The target is a DUF4286 family protein from Cytophagales. The site on it spans helices, strands and loops, and the binder, a 70-residue minibinder, met it mainly through three strands.

Target sequence: MLGFITLIFVPGISQTSHMAAKPNETVWVVAYPVKASKRAQYERFVHEIFWPGAKKLSVAEQKIFKQTRILHPTKADADGYYSYLFIMDPVIKGADYDIASLLTKMYGEPKGKEYFKLFTDAVKPNSYKEYIVTQSKD

Starting binder: MTVDEFLRRLRDPEAKEKIRSKLEGLKPDDLKIVRFIARDEEGRRVRYVVSLFRRDDGTVFFQVYREILD

Modelled complex:
Amino acid sequence: MLGFITLIFVPGISQTSHMAAKPNETVWVVAYPVKASKRAQYERFVHEIFWPGAKKLSVAEQKIFKQTRILHPTKADADGYYSYLFIMDPVIKGADYDIASLLTKMYGEPKGKEYFKLFTDAVKPNSYKEYIVTQSKD
Amino acid sequence: MTVDEFLRRLRDPEAKEKIRSKLEGLKPDDLKIVRFIARDEEGRRVRYVVSLFRRDDGTVFFQVYREILD
Repeated sequence: MLGFITLIFVPGISQTSHMAAKPNETVWVVAYPVKASKRAQYERFVHEIFWPGAKKLSVAEQKIFKQTRILHPTKADADGYYSYLFIMDPVIKGADYDIASLLTKMYGEPKGKEYFKLFTDAVKPNSYKEYIVTQSKD
Repeated sequence: MTVDEFLRRLRDPEAKEKIRSKLEGLKPDDLKIVRFIARDEEGRRVRYVVSLFRRDDGTVFFQVYREILD
């Protein structure tokens, strides 16, 4: 009867636990090109400083992080940078997505700026890419 | 997008001047977050959040968040 118990073993990607945009809801994709030599620094910033810092925010603001996926590049771009993605899905109306602002709320202005420098030092200047899109019915 | 490209596209003179003023005062390791509401080319009210950070090498990190309010 239930030949797919192993399928129910949803051990794969946390696909069903993420909120996903409904049709016509806004999704924001941002790509940060990261210097090859700074990948470890960037990943430490994201996974050890920025994401854990969310627990210092209000419950409502923590939703920003719960609805944002972090994707790592599998190879370099043509220019040698590694593009890391944030996917905000869906975008929360009225939310403050500014990384510097969020870090200041998490850690205070001196420490938040120190952490923001780790982020900006790793990223190629003036060249992030973004896509503001809407979820289709399919 | 660069800050110069953004300023060229931004049609609101008061918003432009606000950003330019912050850029002129931006010293190394300085972070400025500029927030304003302005109308876009279609007349919609848009909430802008602009981050400006001057790196030690003199370059500016620039990022804009936009939310259509109408």

All structures and outcomes here were computed by a predictive model, with nothing measured in an assay. Each design was built from and compared with the reference, the best binder so far. Swapped residues always belong to the binder, and the residues they contact to the target.

## Design 1: R47I+F62L

R47, on the second strand, hydrogen-bonded to the backbone of target G94 and A95, while F62, on the third, grazed N126 and Y128. According to the structural model, R47I+F62L decreased binding. I47 found no steady partner and L62 only brushed Y128. The lost hydrogen bonds are a plausible cause, though neither swap was tested alone.

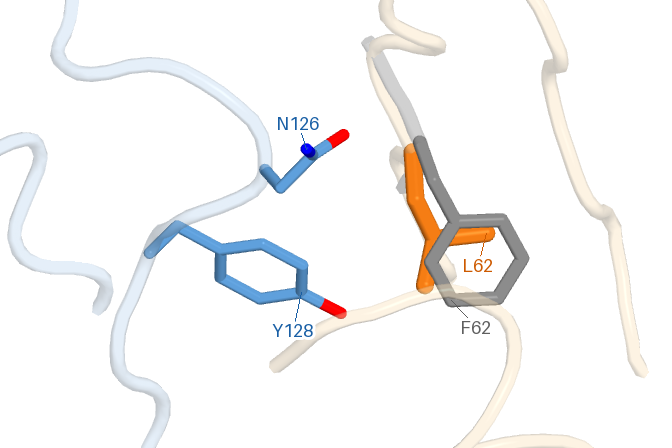
F62L beside target N126 and Y128, with the old side chain gray, the new one orange and target residues blue. In every panel, a dashed line is a polar contact in that particular model; the text follows the consensus of the predictions, so the two can differ.

## Design 2: F53Y

F53, on the second strand, lay against the target helix at F116, K117 and T120. The F53Y variant was predicted to bind about the same, and was not kept. Tyrosine still reached F116 and T120, suggesting that its ring did much the same job.

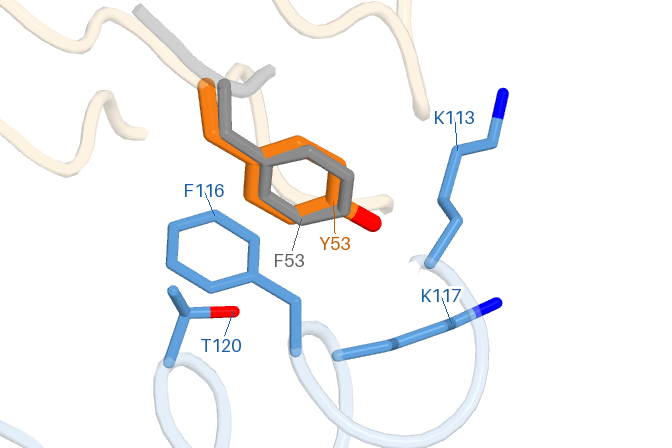
F53Y with target K113, F116, K117 and T120.

## Design 3: Q63L

Q63, on the third strand, hydrogen-bonded to target Y32 and rested against both it and Y128. Q63L strengthened predicted binding and became the reference. Leucine gave up the hydrogen bond and settled among F116, F119 and Y128, an aromatic patch that probably suits a nonpolar side chain. Elsewhere, the binder gained backbone hydrogen bonds to target N126 and a salt bridge to K113.

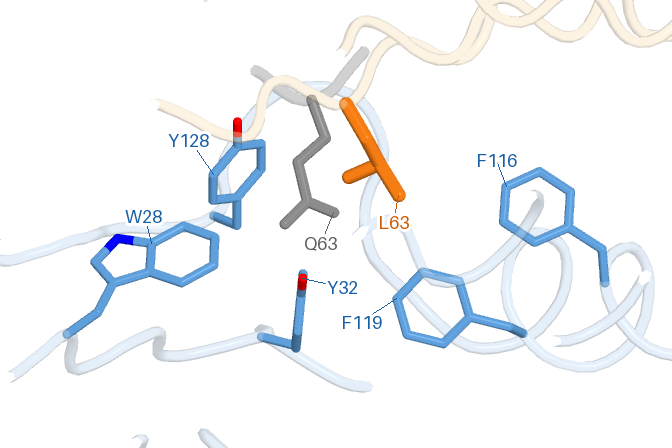
Q63L among target Y32, F116, F119 and Y128.

## Design 4: F61Y+L63E

F61, also on the third strand, touched target F119, T120, V123 and P125, while L63 occupied the aromatic patch. The F61Y+L63E variant roughly kept its computed affinity, so the reference stood. Y61 traded F119 for F116, and E63 restored the hydrogen bond to target Y32. These contacts may have offset the loss of leucine.

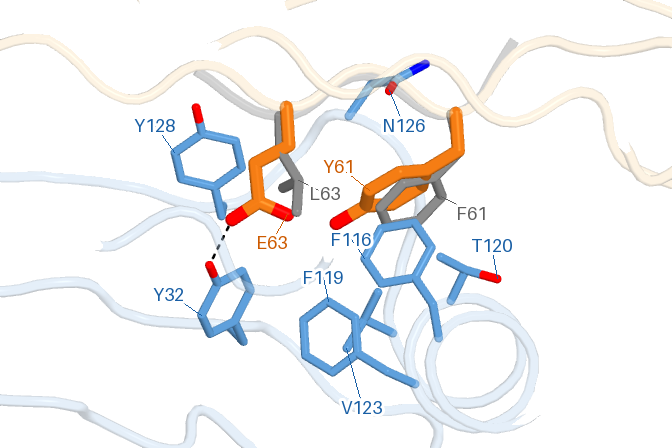
F61Y+L63E with target Y32, F116, F119, T120 and Y128.

## Design 5: S51R+V64F

S51, on the second strand, hydrogen-bonded to target D98, and the backbone of V64, on the third, to Y128. The binding prediction for S51R+V64F was a large loss. The model could not place the binder with confidence, leaving no contacts to interpret. Arginine may have been too bulky for serine's spot, despite the acidic partner.

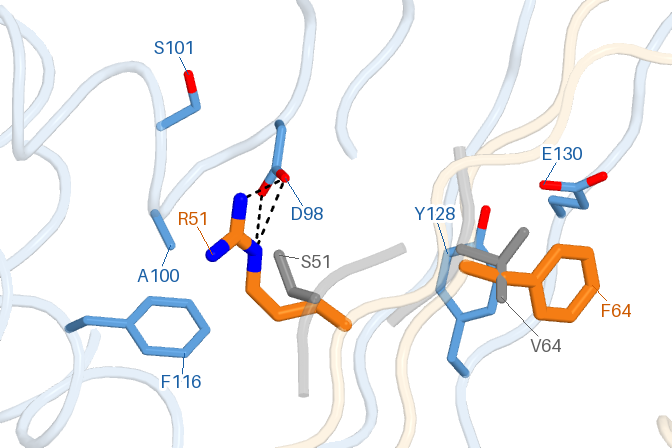
S51R+V64F near target D98, A100, S101 and Y128.

## Design 6: R47Y

R47 held the target loop through the backbone of G94 and A95. In the model, R47Y sharply decreased binding. Tyrosine made no lasting contact with the target. Arginine's long, flexible arm and hydrogen-bonding tip likely fit this backbone in a way that neither tyrosine nor isoleucine could copy.

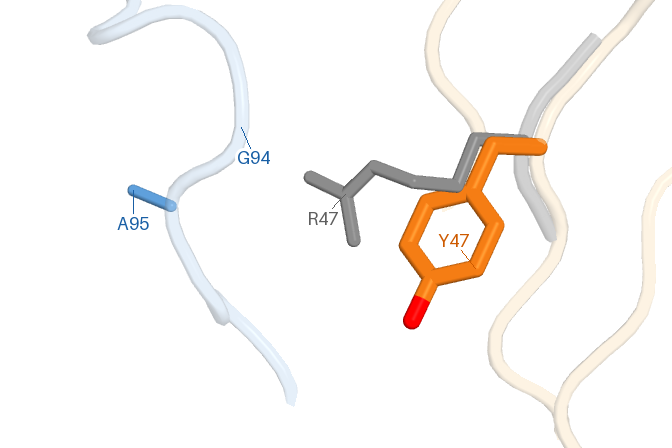
R47Y beside target G94 and A95.

## Design 7: R35K+F62W

R35, on the first strand, formed a salt bridge with target D96 and a hydrogen bond to S101; F62's backbone bonded to N126. For R35K+F62W, the modelled interface bound about as well as before, and the reference stayed. Lysine kept the salt bridge but lost S101, while tryptophan added packing and hydrogen bonding at N126. The effects may have been small, or may have cancelled.

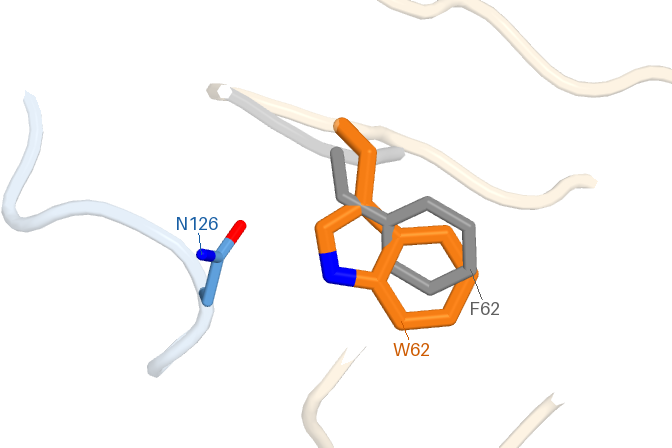
F62W next to target N126.

## Design 8: F53L+E67F

F53 covered target K113, F116, K117 and T120. E67, on the third strand, leaned on K93 and hydrogen-bonded to the G94 backbone. F53L+E67F weakened predicted binding. Leucine lost both helix lysines, and F67 left the loop for target W28. Either change could have been responsible.

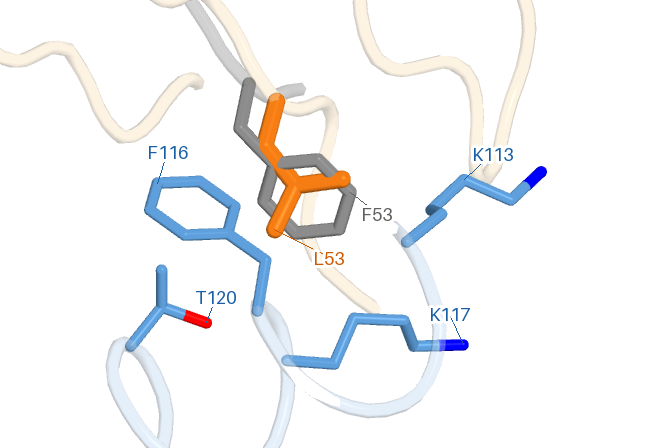
F53L with target K113, F116, K117 and T120.

## Design 9: Y65F

Y65, on the third strand, sat against target W28 and Y97. The Y65F variant was expected to keep about the same affinity and was not adopted. Phenylalanine touched the same rings, so the hydroxyl apparently contributed little.

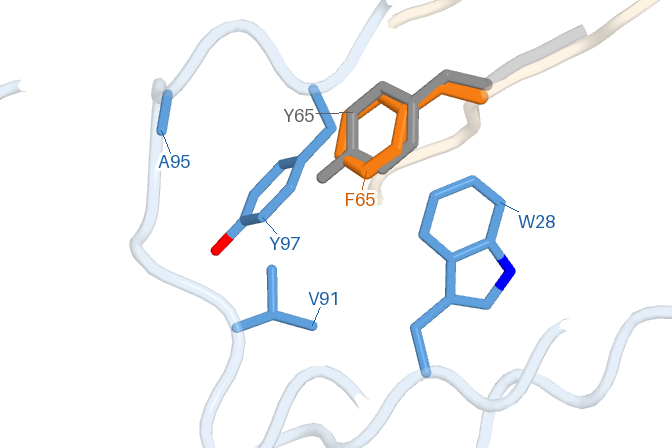
Y65F beside target W28 and Y97.

## Design 10: V64F+Y65V

V64 met target Y128 through a backbone hydrogen bond, while Y65 touched target W28 and Y97. The computed call for V64F+Y65V was a gain in binding, and both swaps joined Q63L in the reference. F64 kept the bond and added packing against Y128, while the smaller V65 retained both partners. The new packing may explain the gain, though it was not isolated. This also casts more suspicion on S51R in design 5.

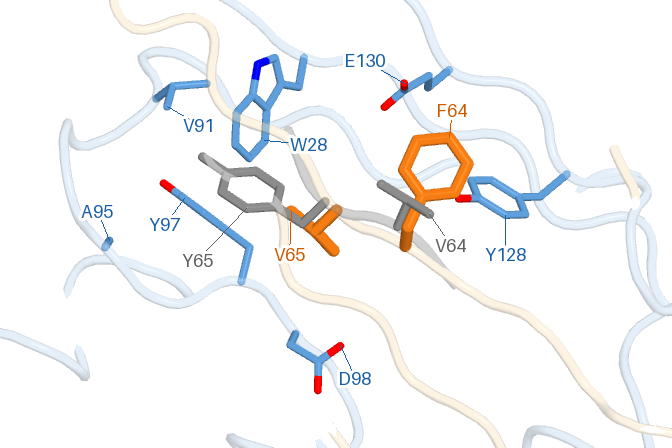
V64F+Y65V with target W28, Y97 and Y128.

## Design 11: L31R+L63Y

L31, on the first strand, contacted target A100, K113 and F116; L63 lay among target Y32, F116 and Y128. According to the model, L31R+L63Y greatly decreased binding. R31 formed a salt bridge with D98, and Y63 hydrogen-bonded to D98 and the backbone of I99 and A100. However, binder I33 lost A100 and S101, and binder D29 lost its K113 salt bridge. The larger side chains may have made their bonds at the expense of the surrounding fit.

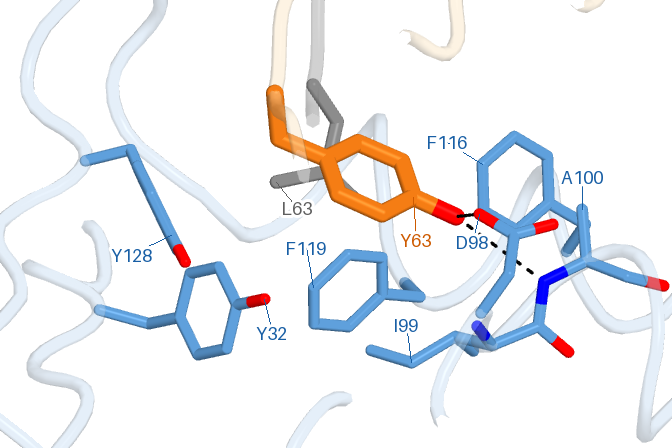
L63Y among target D98, I99, A100, F116 and Y128.

## Design 12: F53H+R55Y

F53 rested on target K117 and T120, while R55, further along the second strand, sat near the like-charged target K35. The F53H+R55Y interface was predicted to bind far worse. Histidine retained only K117, Y55 touched T120 and bonded to its backbone, and binder D29 lost its K113 salt bridge. Any relief of charge repulsion seems to have been outweighed, though the contacts hardly explain so large a drop.

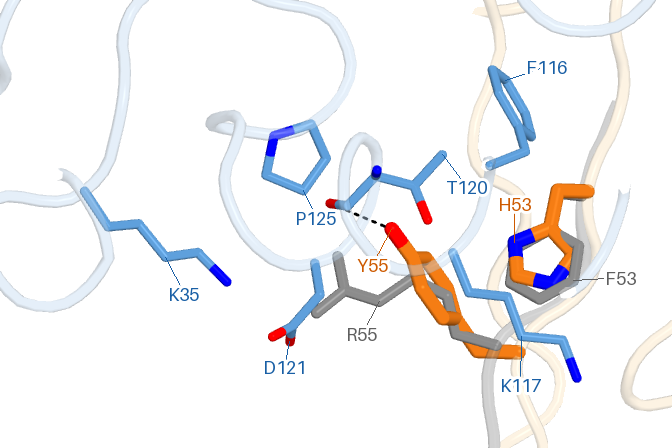
F53H+R55Y with target K35, K117 and T120.

## Design 13: R55T+F61L

R55 lay near target K35, and F61 nestled against F119, T120, V123 and P125. R55T+F61L greatly weakened modelled binding. Threonine had no stable contact, and leucine lost F119 and V123. Position 61 may need a ring to span this patch, but removing R55, common to this design and the previous one, could also have mattered.

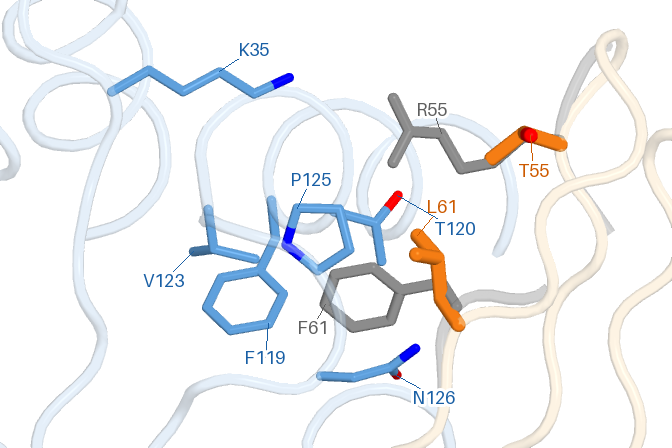
R55T+F61L with target K35, F119, T120, V123 and P125.

## Design 14: V49I+F53Y

On the second strand, V49 touched target D98, and F53 touched K117 and T120. The V49I+F53Y variant gained predicted affinity and became the reference. Isoleucine reached D96 as well as D98, while tyrosine lay along K113 and K117. Since F53Y alone had been neutral, isoleucine's extra reach is a tempting explanation, but that earlier test used a different reference.

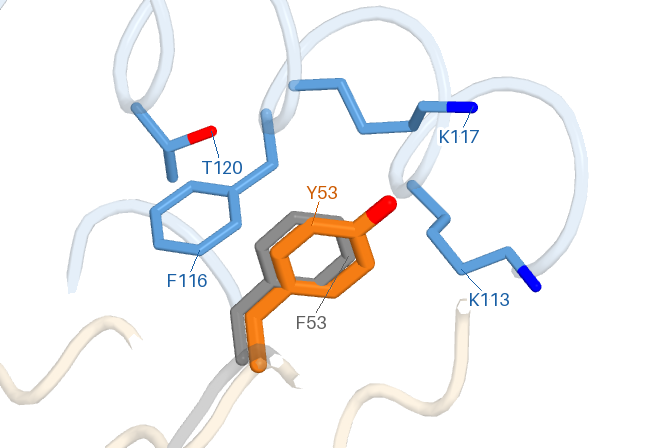
F53Y alongside target K113, F116, K117 and T120.

## Design 15: D29E+R35H

D29, on the first strand, formed salt bridges with target K113 and K117, while R35 engaged D96 and S101. The predicted result for D29E+R35H was a loss of binding. Glutamate kept the backbone bond to K113 but bridged only to K117, and histidine merely skimmed D96. Poorer charge pairing probably hurt, even though binder D56 gained a bridge to K117.

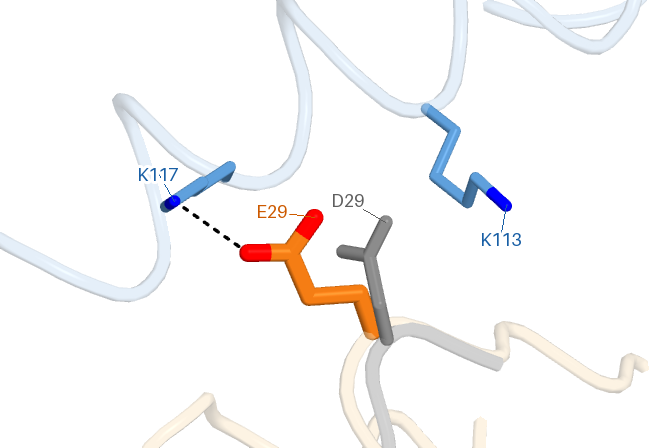
D29E beside target K113 and K117.

## Design 16: F62Y+E67Y

F62 lightly touched target N126, and E67 held the loop at K93 and G94. According to the structural model, F62Y+E67Y decreased binding steeply. Y62 engaged N126 more closely, but Y67 exchanged the loop for target W28. As in design 8, losing glutamate's backbone hydrogen bond may have been costly, although position 67 was never changed alone.

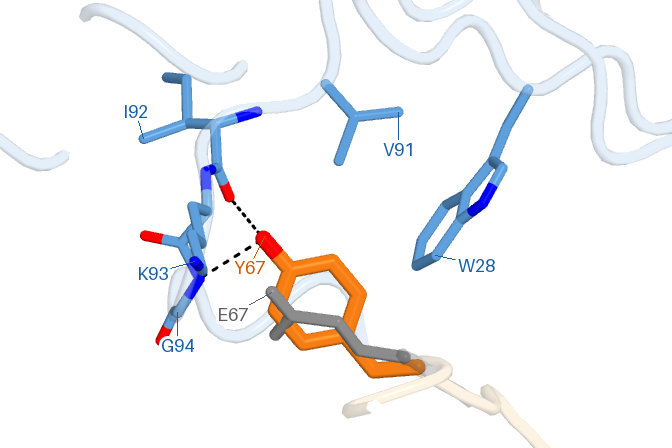
E67Y with target W28, K93 and G94.

## What this target wants

The best binder was design 14, carrying V49I+F53Y+Q63L+V64F+Y65V. It was predicted to bind far better than the start, with a confidently modelled interface.

Final binder: MTVDEFLRRLRDPEAKEKIRSKLEGLKPDDLKIVRFIARDEEGRRVRYIVSLYRRDDGTVFFLFVREILD

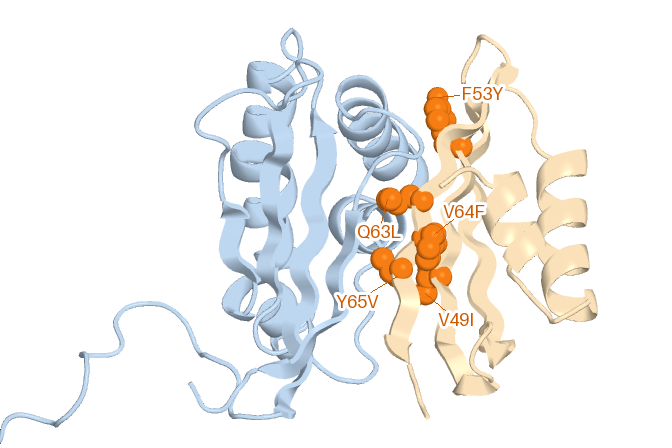
The final complex, with the target pale blue, the binder pale orange and side chains that differ from the start as orange spheres.

The predictions favor a nonpolar third strand against the target's aromatic residues: a ring at binder position 61, leucine at 63, and phenylalanine at 64 paired with valine at 65. On the neighboring strands, they favor leucine at 31 and isoleucine at 49 together with tyrosine at 53.

Around that core, they favor keeping the binder's polar anchors: D29 for target K113 and K117, a positive charge at 35 for D96, a small serine at 51 for D98, and R47 and E67 for the loop backbone around G94.

The clearest thing to avoid is replacing R47. Paired swaps also warn against rings at 67, arginine at 31 or 51, tyrosine at 63, smaller side chains at 53 or 61, and removing R55. New hydrogen bonds were no guarantee of better predicted binding when existing contacts were lost along the way.